# A minibinder at the surface of a YcxB-like domain

The starting design was a 91-residue minibinder that lay against its target, a YcxB-like C-terminal domain-containing protein from Dysgonomonas, using a strand, a helix and its tail.

Target sequence: MELSYTLSTNDYLELQLYNLSHNSGYKKQRKWDRYRLPGLSLLFGAILLFDGMNDILAYVFIASSLLFFMFYQRWSAWMYKRMSKRKVIESMKGESLYEIKLLLGNDVIEVDSKRGHNFFNVHDIKSIIEIERYFYLMMNQYVYIIIPKDQIVDKEQLAGIFEGYRNTKGIPLIHELEWEWK

Starting design: MTKEEFLEIIESGDEEEHVEKTLESEYGDVKVTADVSKRNGRYRAKIKIEINDDELDYLNETDDPEDVADVIDDMGQYALSNSGLNVPFII

A model of the two together, with the target as the first chain:
Amino acid sequence: MELSYTLSTNDYLELQLYNLSHNSGYKKQRKWDRYRLPGLSLLFGAILLFDGMNDILAYVFIASSLLFFMFYQRWSAWMYKRMSKRKVIESMKGESLYEIKLLLGNDVIEVDSKRGHNFFNVHDIKSIIEIERYFYLMMNQYVYIIIPKDQIVDKEQLAGIFEGYRNTKGIPLIHELEWEWK
Amino acid sequence: MTKEEFLEIIESGDEEEHVEKTLESEYGDVKVTADVSKRNGRYRAKIKIEINDDELDYLNETDDPEDVADVIDDMGQYALSNSGLNVPFII
């Protein structure tokens, strides 16, 4: 099966965010930061209240703690997305669009782009991941082949090829259609 | 090994010979090996990427040797990341 499509910064960003959201170290750090930072601010505000020398400053720390805790999830999602976008732009080396020609064979996958003609073994696919707008062919934890669903003409033929890979090669299909960056 | 050192090795090779060179770049627990041959201005590289215990082999054909060298640079950027953020690998 032959596929032709274009990938932009936003397409690579979505992959980066998917990988980040599944990183256990990142998830643990983000969870702790929601409590640790406002917890310290709340404690400092409480100390200032008991001291009694500057009640206005104490109320500022307590109010800031509560607001940070309430909005941390939204703010951190925005901040990490912004950081990830900057890294994607740097990795694209001044390009804004990559034109991709993908050949899905029985034993070989060919990827043709501005960065050359790449050949992968189908046996090396670790998993096929489906999210709302993409399929990802995971070759390892860092190398993925991105397939945008909205640029695919024959989605049924593609699904048949993925079933063939699962049935003959034992490649797992992972469906995360409800996944989103948050 | 730096991207510039890698390019110098590839570009100094004889165009008329089928020369395989094993080139390694290792940043922490990342290792990239490329066996590059050169013919008529076309470069053919067998690229092996090892991240921890995970291994991927693939073949790259290109007219621009910088495409092969960019793999080493991209993996170097990954190895230098201190926050667990993955750098996208552009293929």
């Amino acid at each position: 099966m032959e596929l032709s499509y274009t990938l932009s910064t936003n397409d690579y960003l979505e992959l980066q965010l998917y990988n980040l959201s599944h990183n256990s170290g990142y998830k643990k750090q983000r969870k702790w930061d929601r409590y640790r930072l406002p917890g310290l601010s709340l404690l400092f505000g409480a100390i200032l209240l008991f001291d009694g020398m500057n009640d206005i400053l104490a109320y500022v720390f307590i109010a800031s703690s509560l607001l940070f805790f309430m909005f941390y999830q939204r703010w951190s999602a925005w901040m990490y997305k912004r950081m990830s976008k900057r890294k994607v732009i740097e990795s694209m080396k001044g390009e804004s669009l990559y034109e991709i020609k993908l050949l899905l064979g029985n034993d070989v996958i060919e990827v043709d782009s501005k960065r050359g003609h790449n050949f992968f073994n189908v046996h090396d696919i670790k998993s096929i991941i489906e999210i709302e707008r993409y399929f990802y062919l995971m070759m390892n934890q860092y190398v993925y082949i991105i397939i945008p669903k909205d640029q695919i003409v024959d989605k049924e033929q593609l699904a048949g090829i993925f079933e063939g890979y699962r049935n003959t090669k034992g490649i797992p299909l992972i469906h995360e259609l409800e996944w989103e960056w948050k | 090994m730096t991207k510039e050192e890698f390019l110098e090795i590839i570009e100094s090779g004889d165009e008329e010979e089928h020369v395989e060179k094993t080139l390694e770049s290792e940043y922490g627990d990342v290792k990239v090996t490329a066996d590059v041959s050169k013919r008529n201005g076309r470069y053919r590289a067998k690229i092996k990427i090892e991240i921890n215990d995970d291994e991927l082999d693939y073949l790259n054909e290109t007219d621009d040797p910088e495409d092969v060298a960019d793999v080493i640079d991209d993996m170097g950027q990954y190895a230098l990341s201190n926050s667990g953020l993955n750098v996208p690998f552009i293929i």

The binder's fourth strand paired with a target strand, Leu59 and Glu61 making backbone hydrogen bonds to target Phe119 and His117. Its second helix presented Asp70 and Asp74 to target Arg115, and Met75 and Tyr78 to target Tyr142. Its C-terminal tail reached both helices and strands of the target.

All structures and binding effects here were computed, not measured, and may be mistaken. Each trial made substitutions in the best binder so far, called the reference.

## The paired strand and the tail

Introduced into the starting binder, Leu56→Tyr/Tyr58→Leu/Glu61→Ser was a large predicted setback for binding. The variant could not be placed reliably. Leu56 had nestled among target Phe120, Met139 and Val143, while Tyr58 had covered target Asn118 and Phe120. Reshaping this patch may have spoiled the fit, though no single substitution could be blamed.

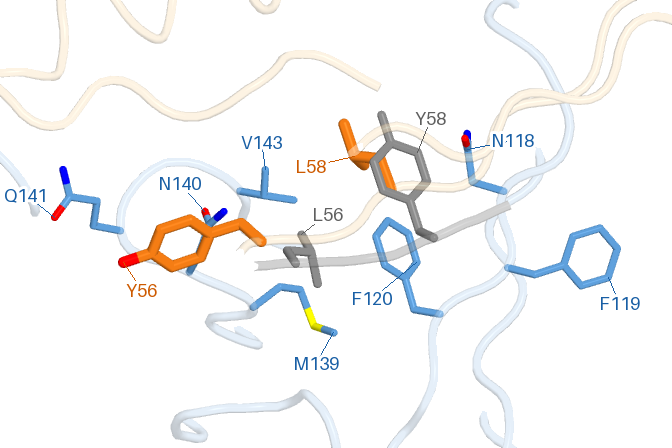
Leu56→Tyr and Tyr58→Leu overlaid on the reference pose near target Phe120 and Val143, with old side chains gray, new ones orange and target residues blue. Each close-up shows one of several predicted models, with close polar atoms joined by dashes; the text counts only contacts that most of the models share.

Of the reference and the Val87→Ile/Phe89→Lys/Ile90→Lys variant, the better predicted binder was the reference, by far. No convincing complex emerged. Phe89 had rested on target Tyr142 and Val143, and Ile90 on target Tyr12, Met92 and Tyr98. These largely nonpolar surfaces probably offered little compensation for burying lysine's charge.

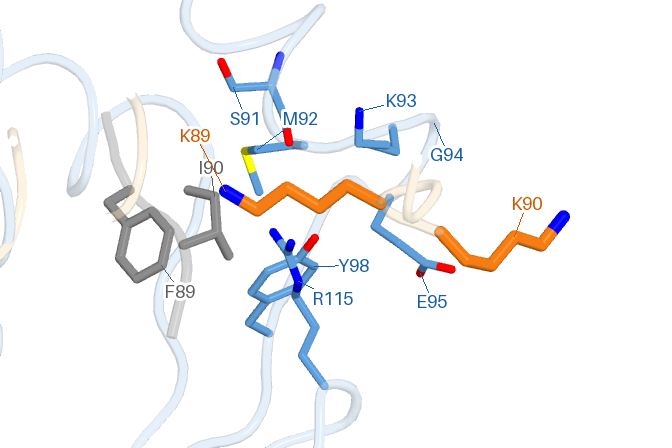
Ile90→Lys and Phe89→Lys overlaid on the reference pose, with target Ser91, Met92 and Tyr98.

With Leu56→Ile/Pro88→Ile/Ile90→Leu, the binder was predicted to hold the target about as firmly, and the reference stayed. Ile56 and Leu90 preserved most of the earlier packing, and Ile88 reached target Leu15, Gln16, Asn19 and Tyr144. Losses elsewhere, including binder Tyr78's hydrogen bond to target Gln141, may have offset that gain.

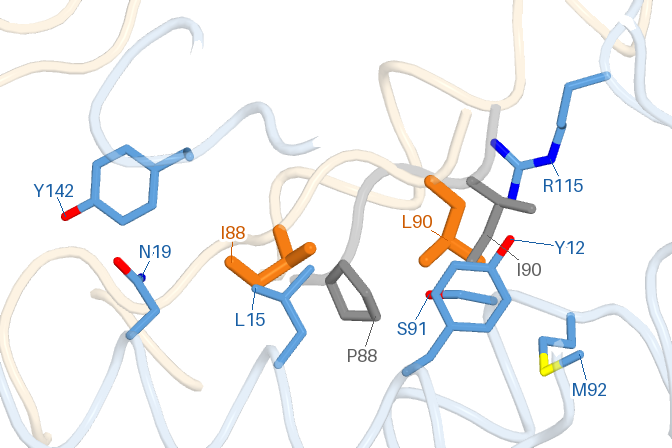
Ile90→Leu and Pro88→Ile with target Tyr12, Leu15, Asn19 and Met92.

Swapping in Tyr58→Val/Leu85→Val gave a much weaker predicted binder, with no dependable placement. Tyr58 had lain on target Asn118 and Phe120, and Leu85 on target Leu20. Valine, shorter and branched next to the backbone, may have fitted one or both sites poorly.

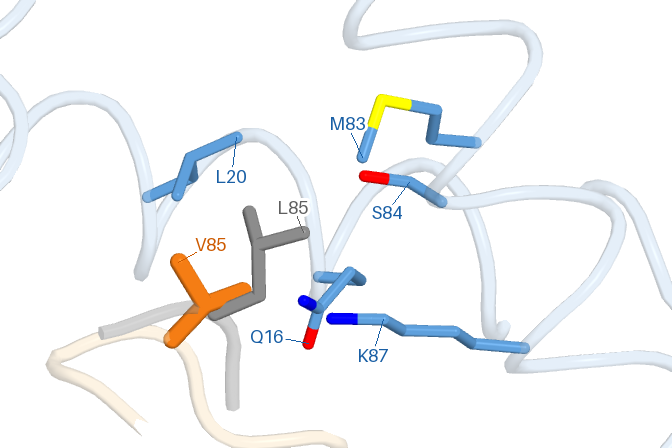
Leu85→Val with target Gln16, Leu20 and Met83.

## The second helix and the tail

Ser12→Asn/Asp67→Asn was a predicted improvement for binding and became the reference. Position 12 had no lasting target contact before or after. Asp67 had simply leaned on target Arg115, whereas Asn67 also hydrogen-bonded to the backbone of target Lys114 and Arg115. An amide can donate hydrogen bonds where a carboxylate cannot, a plausible explanation, although Asn67 was not tested alone.

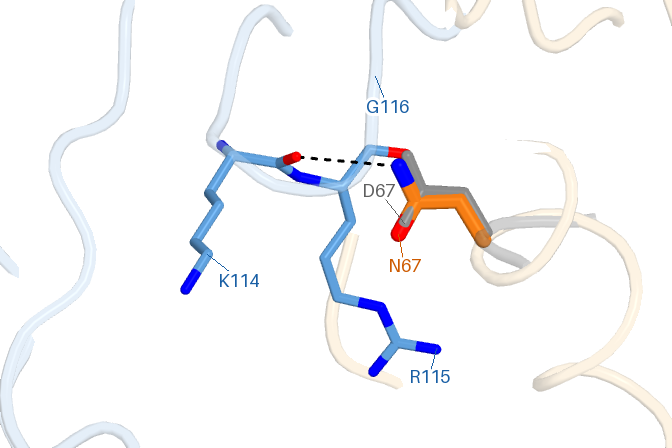
Asp67→Asn with target Lys114, Arg115 and Gly116.

Between this reference and the Val87→Tyr/Pro88→Trp variant, the prediction strongly favored the reference. Val87 had touched target Ser91, and Pro88 target Gln16; the variant's position was uncertain. Two bulky aromatic side chains may have been more than the tail could accommodate.

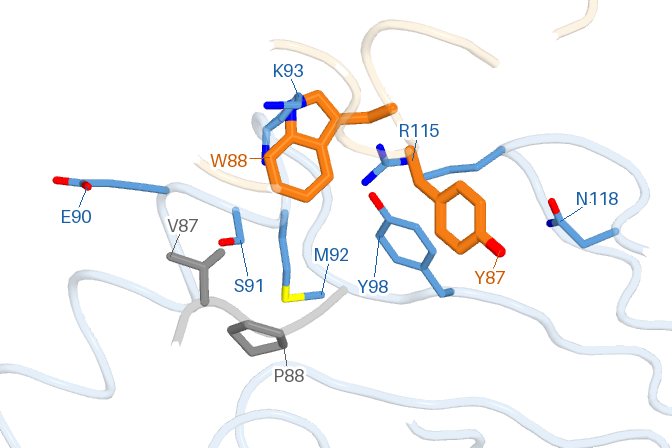
Val87→Tyr/Pro88→Trp overlaid on the reference pose, with target Ser91, Met92 and Arg115.

With Asp70→Ala/Leu85→Ala, the modelled binder held the target less firmly. Ala70 gave up the salt bridge to target Arg115, and binder Asn67 lost its hydrogen bond to that residue's backbone. Ala85 still met target Leu20, and its backbone bonded to target Lys87, but it offered less nonpolar surface. Either truncation could have mattered.

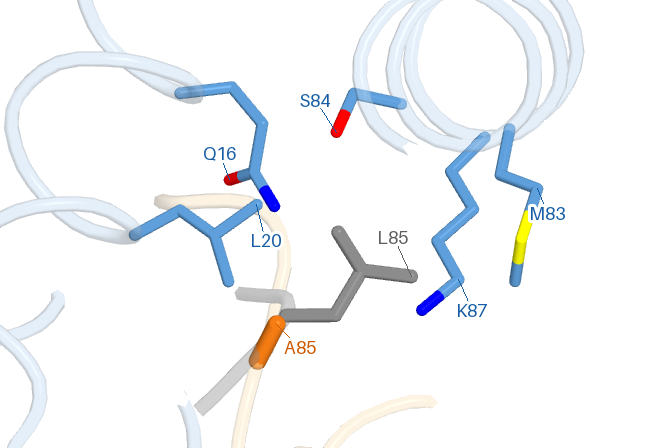
Leu85→Ala with target Leu20, Met83 and Lys87.

Swapping in Phe89→Val/Ile90→Gln/Ile91→Leu left predicted binding much like that of the reference, which was retained. Val89 added a backbone hydrogen bond with target Tyr142, and Gln90 kept most of its neighbors while bonding to target Ser91. Leu91 stayed on target Phe120 and Val143 but left target Val111 and Asn118. New polar contacts apparently balanced reduced packing.

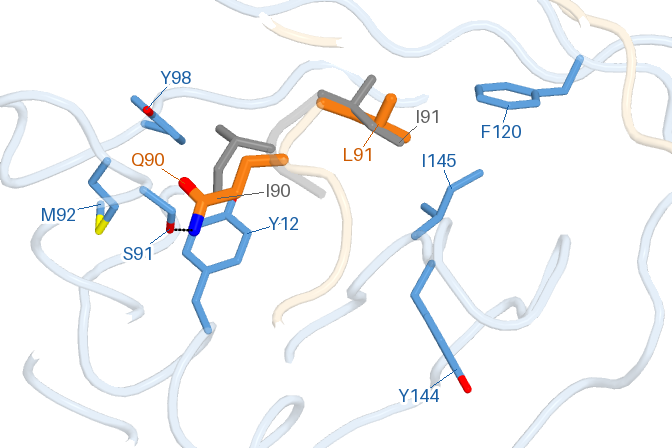
Ile91→Leu and Ile90→Gln with target Tyr12, Ser91, Tyr98 and Phe120.

## The third and fourth strands

Introduced into the reference, Ile49→Val/Glu61→Trp was a major setback for computed binding, leaving no trustworthy complex. Ile49 had only grazed target Asn140 and Val143, while Glu61 had paired with target His117 and lain against target Phe119. Tryptophan might have crowded the pairing, or valine might have loosened the binder's own fold.

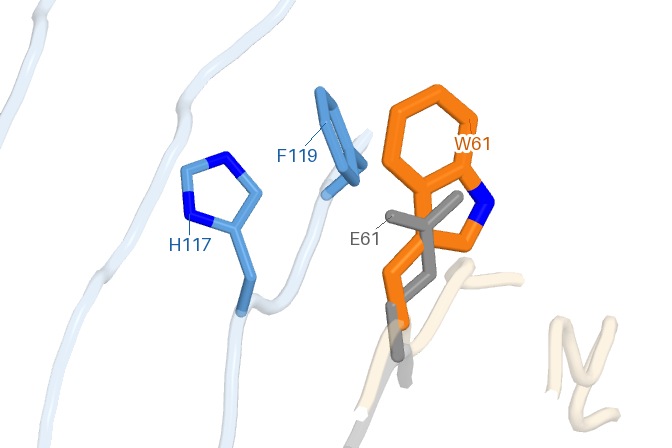
Glu61→Trp with target His117 and Phe119.

Of the reference and the Ile51→Leu/Gln77→Ser variant, the reference was expected to bind far better. The variant found no clear seat. Ile51 had merely brushed the target's Asn140–Tyr142 stretch and Gln77 had no consistent partner, so the contacts did not explain the result.

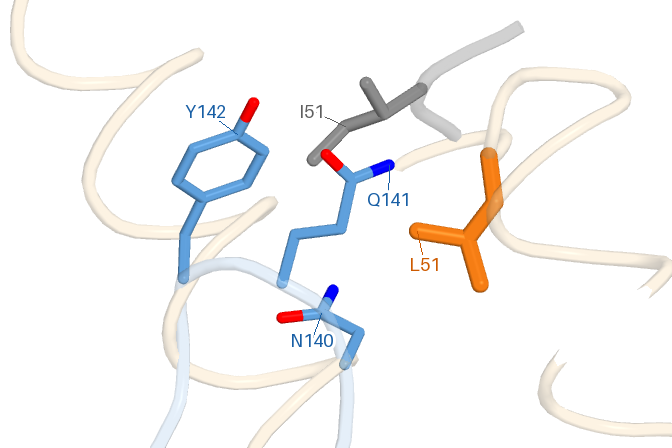
Ile51→Leu overlaid on the reference pose, with target Asn140, Gln141 and Tyr142.

With Tyr58→Val/Leu59→His, the binder was predicted to grip less firmly. His59 preserved both backbone pairing and packing with target Phe119, but Val58 kept only target Phe120 and lost target Asn118. This second decline involving Val58 suggested that tyrosine's broad ring was useful, though neither trial isolated it.

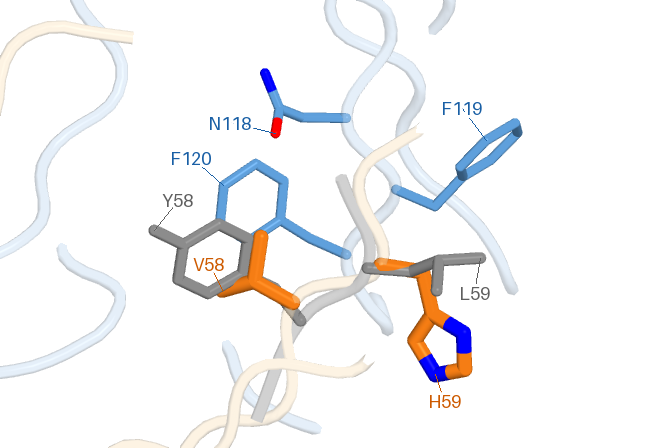
Tyr58→Val/Leu59→His with target Asn118, Phe119 and Phe120.

Swapping in Ile49→Phe/Glu61→Gln/Asp73→Thr produced a far weaker predicted binder whose placement was unresolved. Of the original residues, only Glu61 had engaged the target closely, at His117 and Phe119. Phenylalanine may have strained the binder's third strand, but the contacts gave no clear cause.

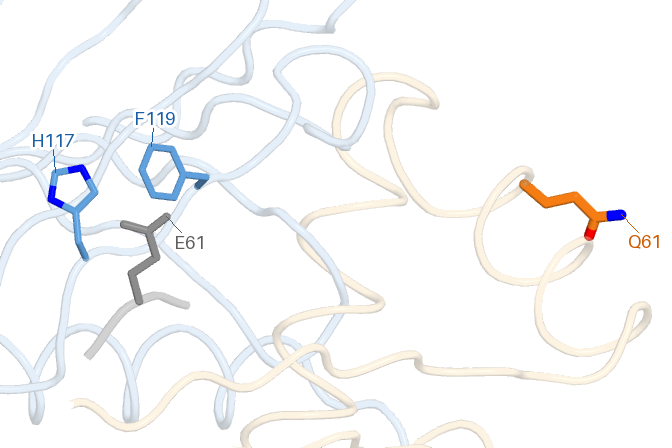
Glu61→Gln overlaid on the reference pose, with target His117 and Phe119.

## Around the target's Tyr142 and Gly116 loops

Ile51→Gln/Phe89→Leu was an improvement in predicted binding and was carried forward. Where isoleucine had hardly made contact, Gln51 hydrogen-bonded to target Gln141 and Tyr142 and lay against the latter. Leu89 traded phenylalanine's packing for a backbone hydrogen bond with target Tyr142. This loop seemed to reward polar partners, and the gain came despite the loss of binder Asp70's salt bridge to target Arg115.

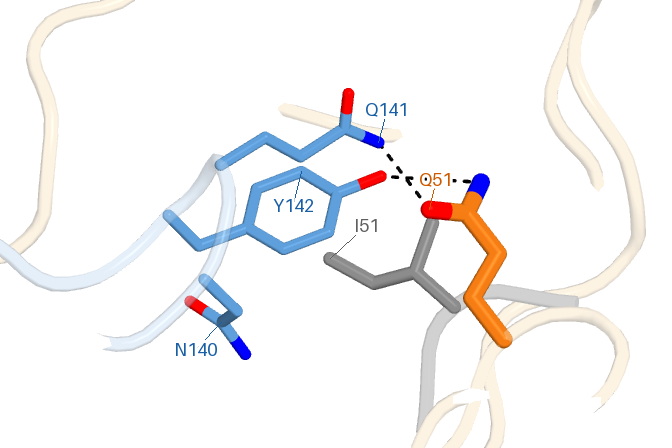
Ile51→Gln with target Asn140, Gln141 and Tyr142.

Between that reference and the Asn60→Leu/Met75→Ile/Ser83→Gly variant, the better predicted binder was the variant, which replaced it. Leu60 surrendered hydrogen bonds to target Arg115 and Asn118 and settled on target Gly116. Ile75 remained on target Tyr142, and Gly83 stayed peripheral. Elsewhere, binder Tyr78 bonded to the backbone of target Gln141, while binder Leu89 and Ile91 gained packing on target Val143 and Asn118, respectively. The benefit may have come from better overall seating.

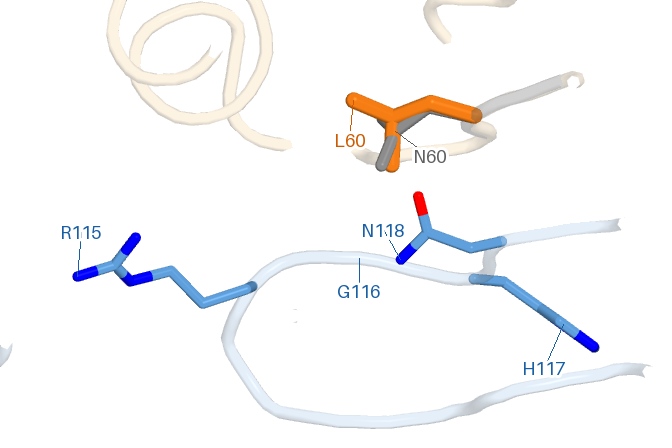
Asn60→Leu with target Arg115, Gly116, His117 and Asn118.

## The strand edge and the target's helical face

With Tyr58→Glu/Leu59→Ala/Tyr78→Arg, the modelled binder held the target far less firmly and had no well-defined position. Charged residues replaced the rings that had covered target Phe120 and Tyr142, and alanine shortened the side chain on target Phe119. The combined loss of nonpolar packing was a likely cause.

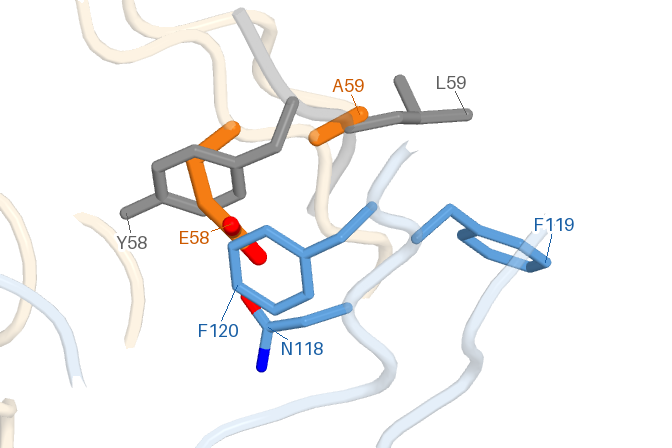
Tyr58→Glu and Leu59→Ala overlaid on the reference pose, with target Asn118, Phe119 and Phe120.

After swapping in Tyr27→Gln/Leu85→Met, predicted binding ended up about level, so the reference stood. Position 27 remained marginal. Met85 extended leucine's contacts on target Leu20 and Met83 to target Tyr80 and Ser84, but lost the backbone hydrogen bond to target Gln16, and binder Leu89 slipped off target Val143. These changes may have cancelled out.

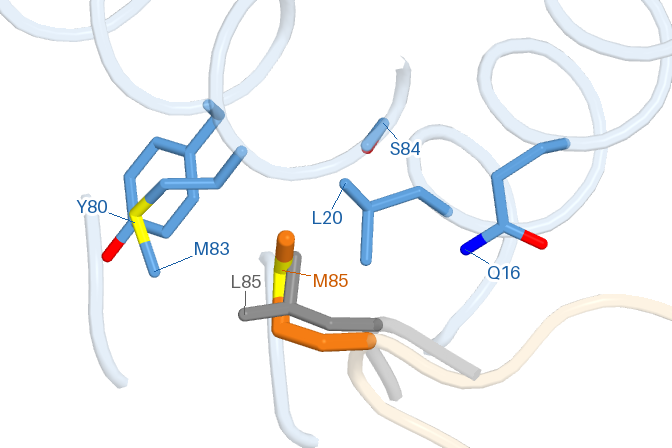
Leu85→Met with target Gln16, Leu20, Tyr80, Met83 and Ser84.

Introduced into the reference, Leu59→Ile/Glu61→Gln was a neutral change for predicted binding and was not kept. Both residues maintained their backbone pairing and their contact with target Phe119. The charge at binder position 61 thus seemed dispensable, pointing toward Ile49→Phe or Asp73→Thr in the earlier Gln61 setback, although the reference had since changed.

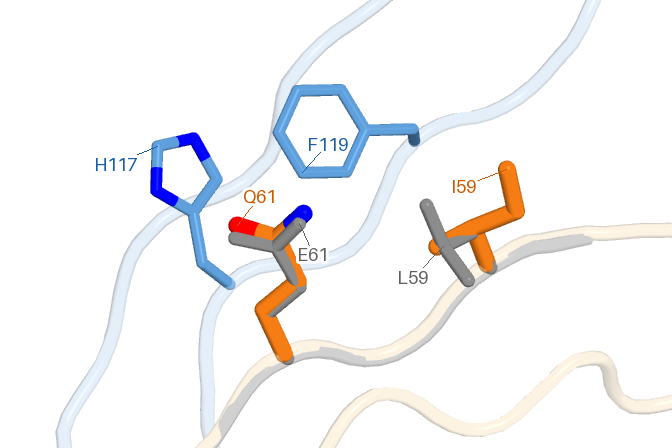
Leu59→Ile/Glu61→Gln with target His117 and Phe119.

## The whole interface

The best design carried Ser12→Asn/Ile51→Gln/Asn60→Leu/Asp67→Asn/Met75→Ile/Ser83→Gly/Phe89→Leu. It was predicted to bind far better than the start, with a confidently modelled interface.

Final design: MTKEEFLEIIENGDEEEHVEKTLESEYGDVKVTADVSKRNGRYRAKIKIEQNDDELDYLLETDDPENVADVIDDIGQYALSNGGLNVPLII

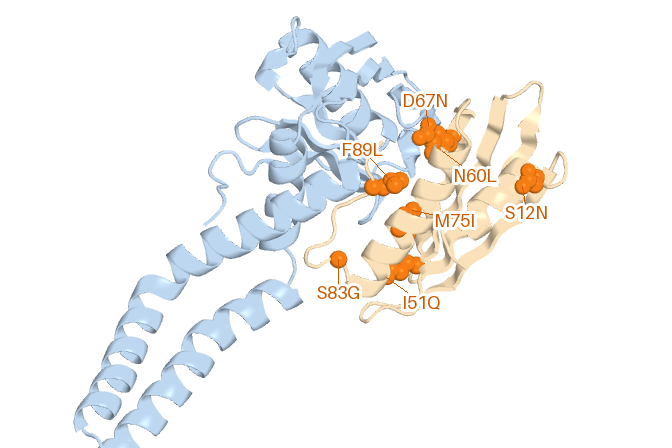
The final complex, with the target pale blue, the binder pale orange and side chains that differ from the start as orange spheres.

The predictions favored a binder strand paired with target His117 and Phe119, supported by aliphatic side chains at positions 56 and 59 and tyrosine at 58. They favored amides at binder positions 51 and 67, hydrogen-bonding to the target's Gln141–Tyr142 and Lys114–Arg115 loops, though each arrived with other substitutions. The preferred binder helix kept acids at 70 and 74 near target Lys93 and Arg115, with a nonpolar residue at 75 and tyrosine at 78 against target Tyr142.

In the binder's tail, the predictions favored leucine or methionine at 85 and uncharged, mostly nonpolar residues at 89 to 91. They disfavored combinations that put lysines at 89 and 90, removed Tyr58, or introduced large rings at 49, 56, 61, 87 or 88.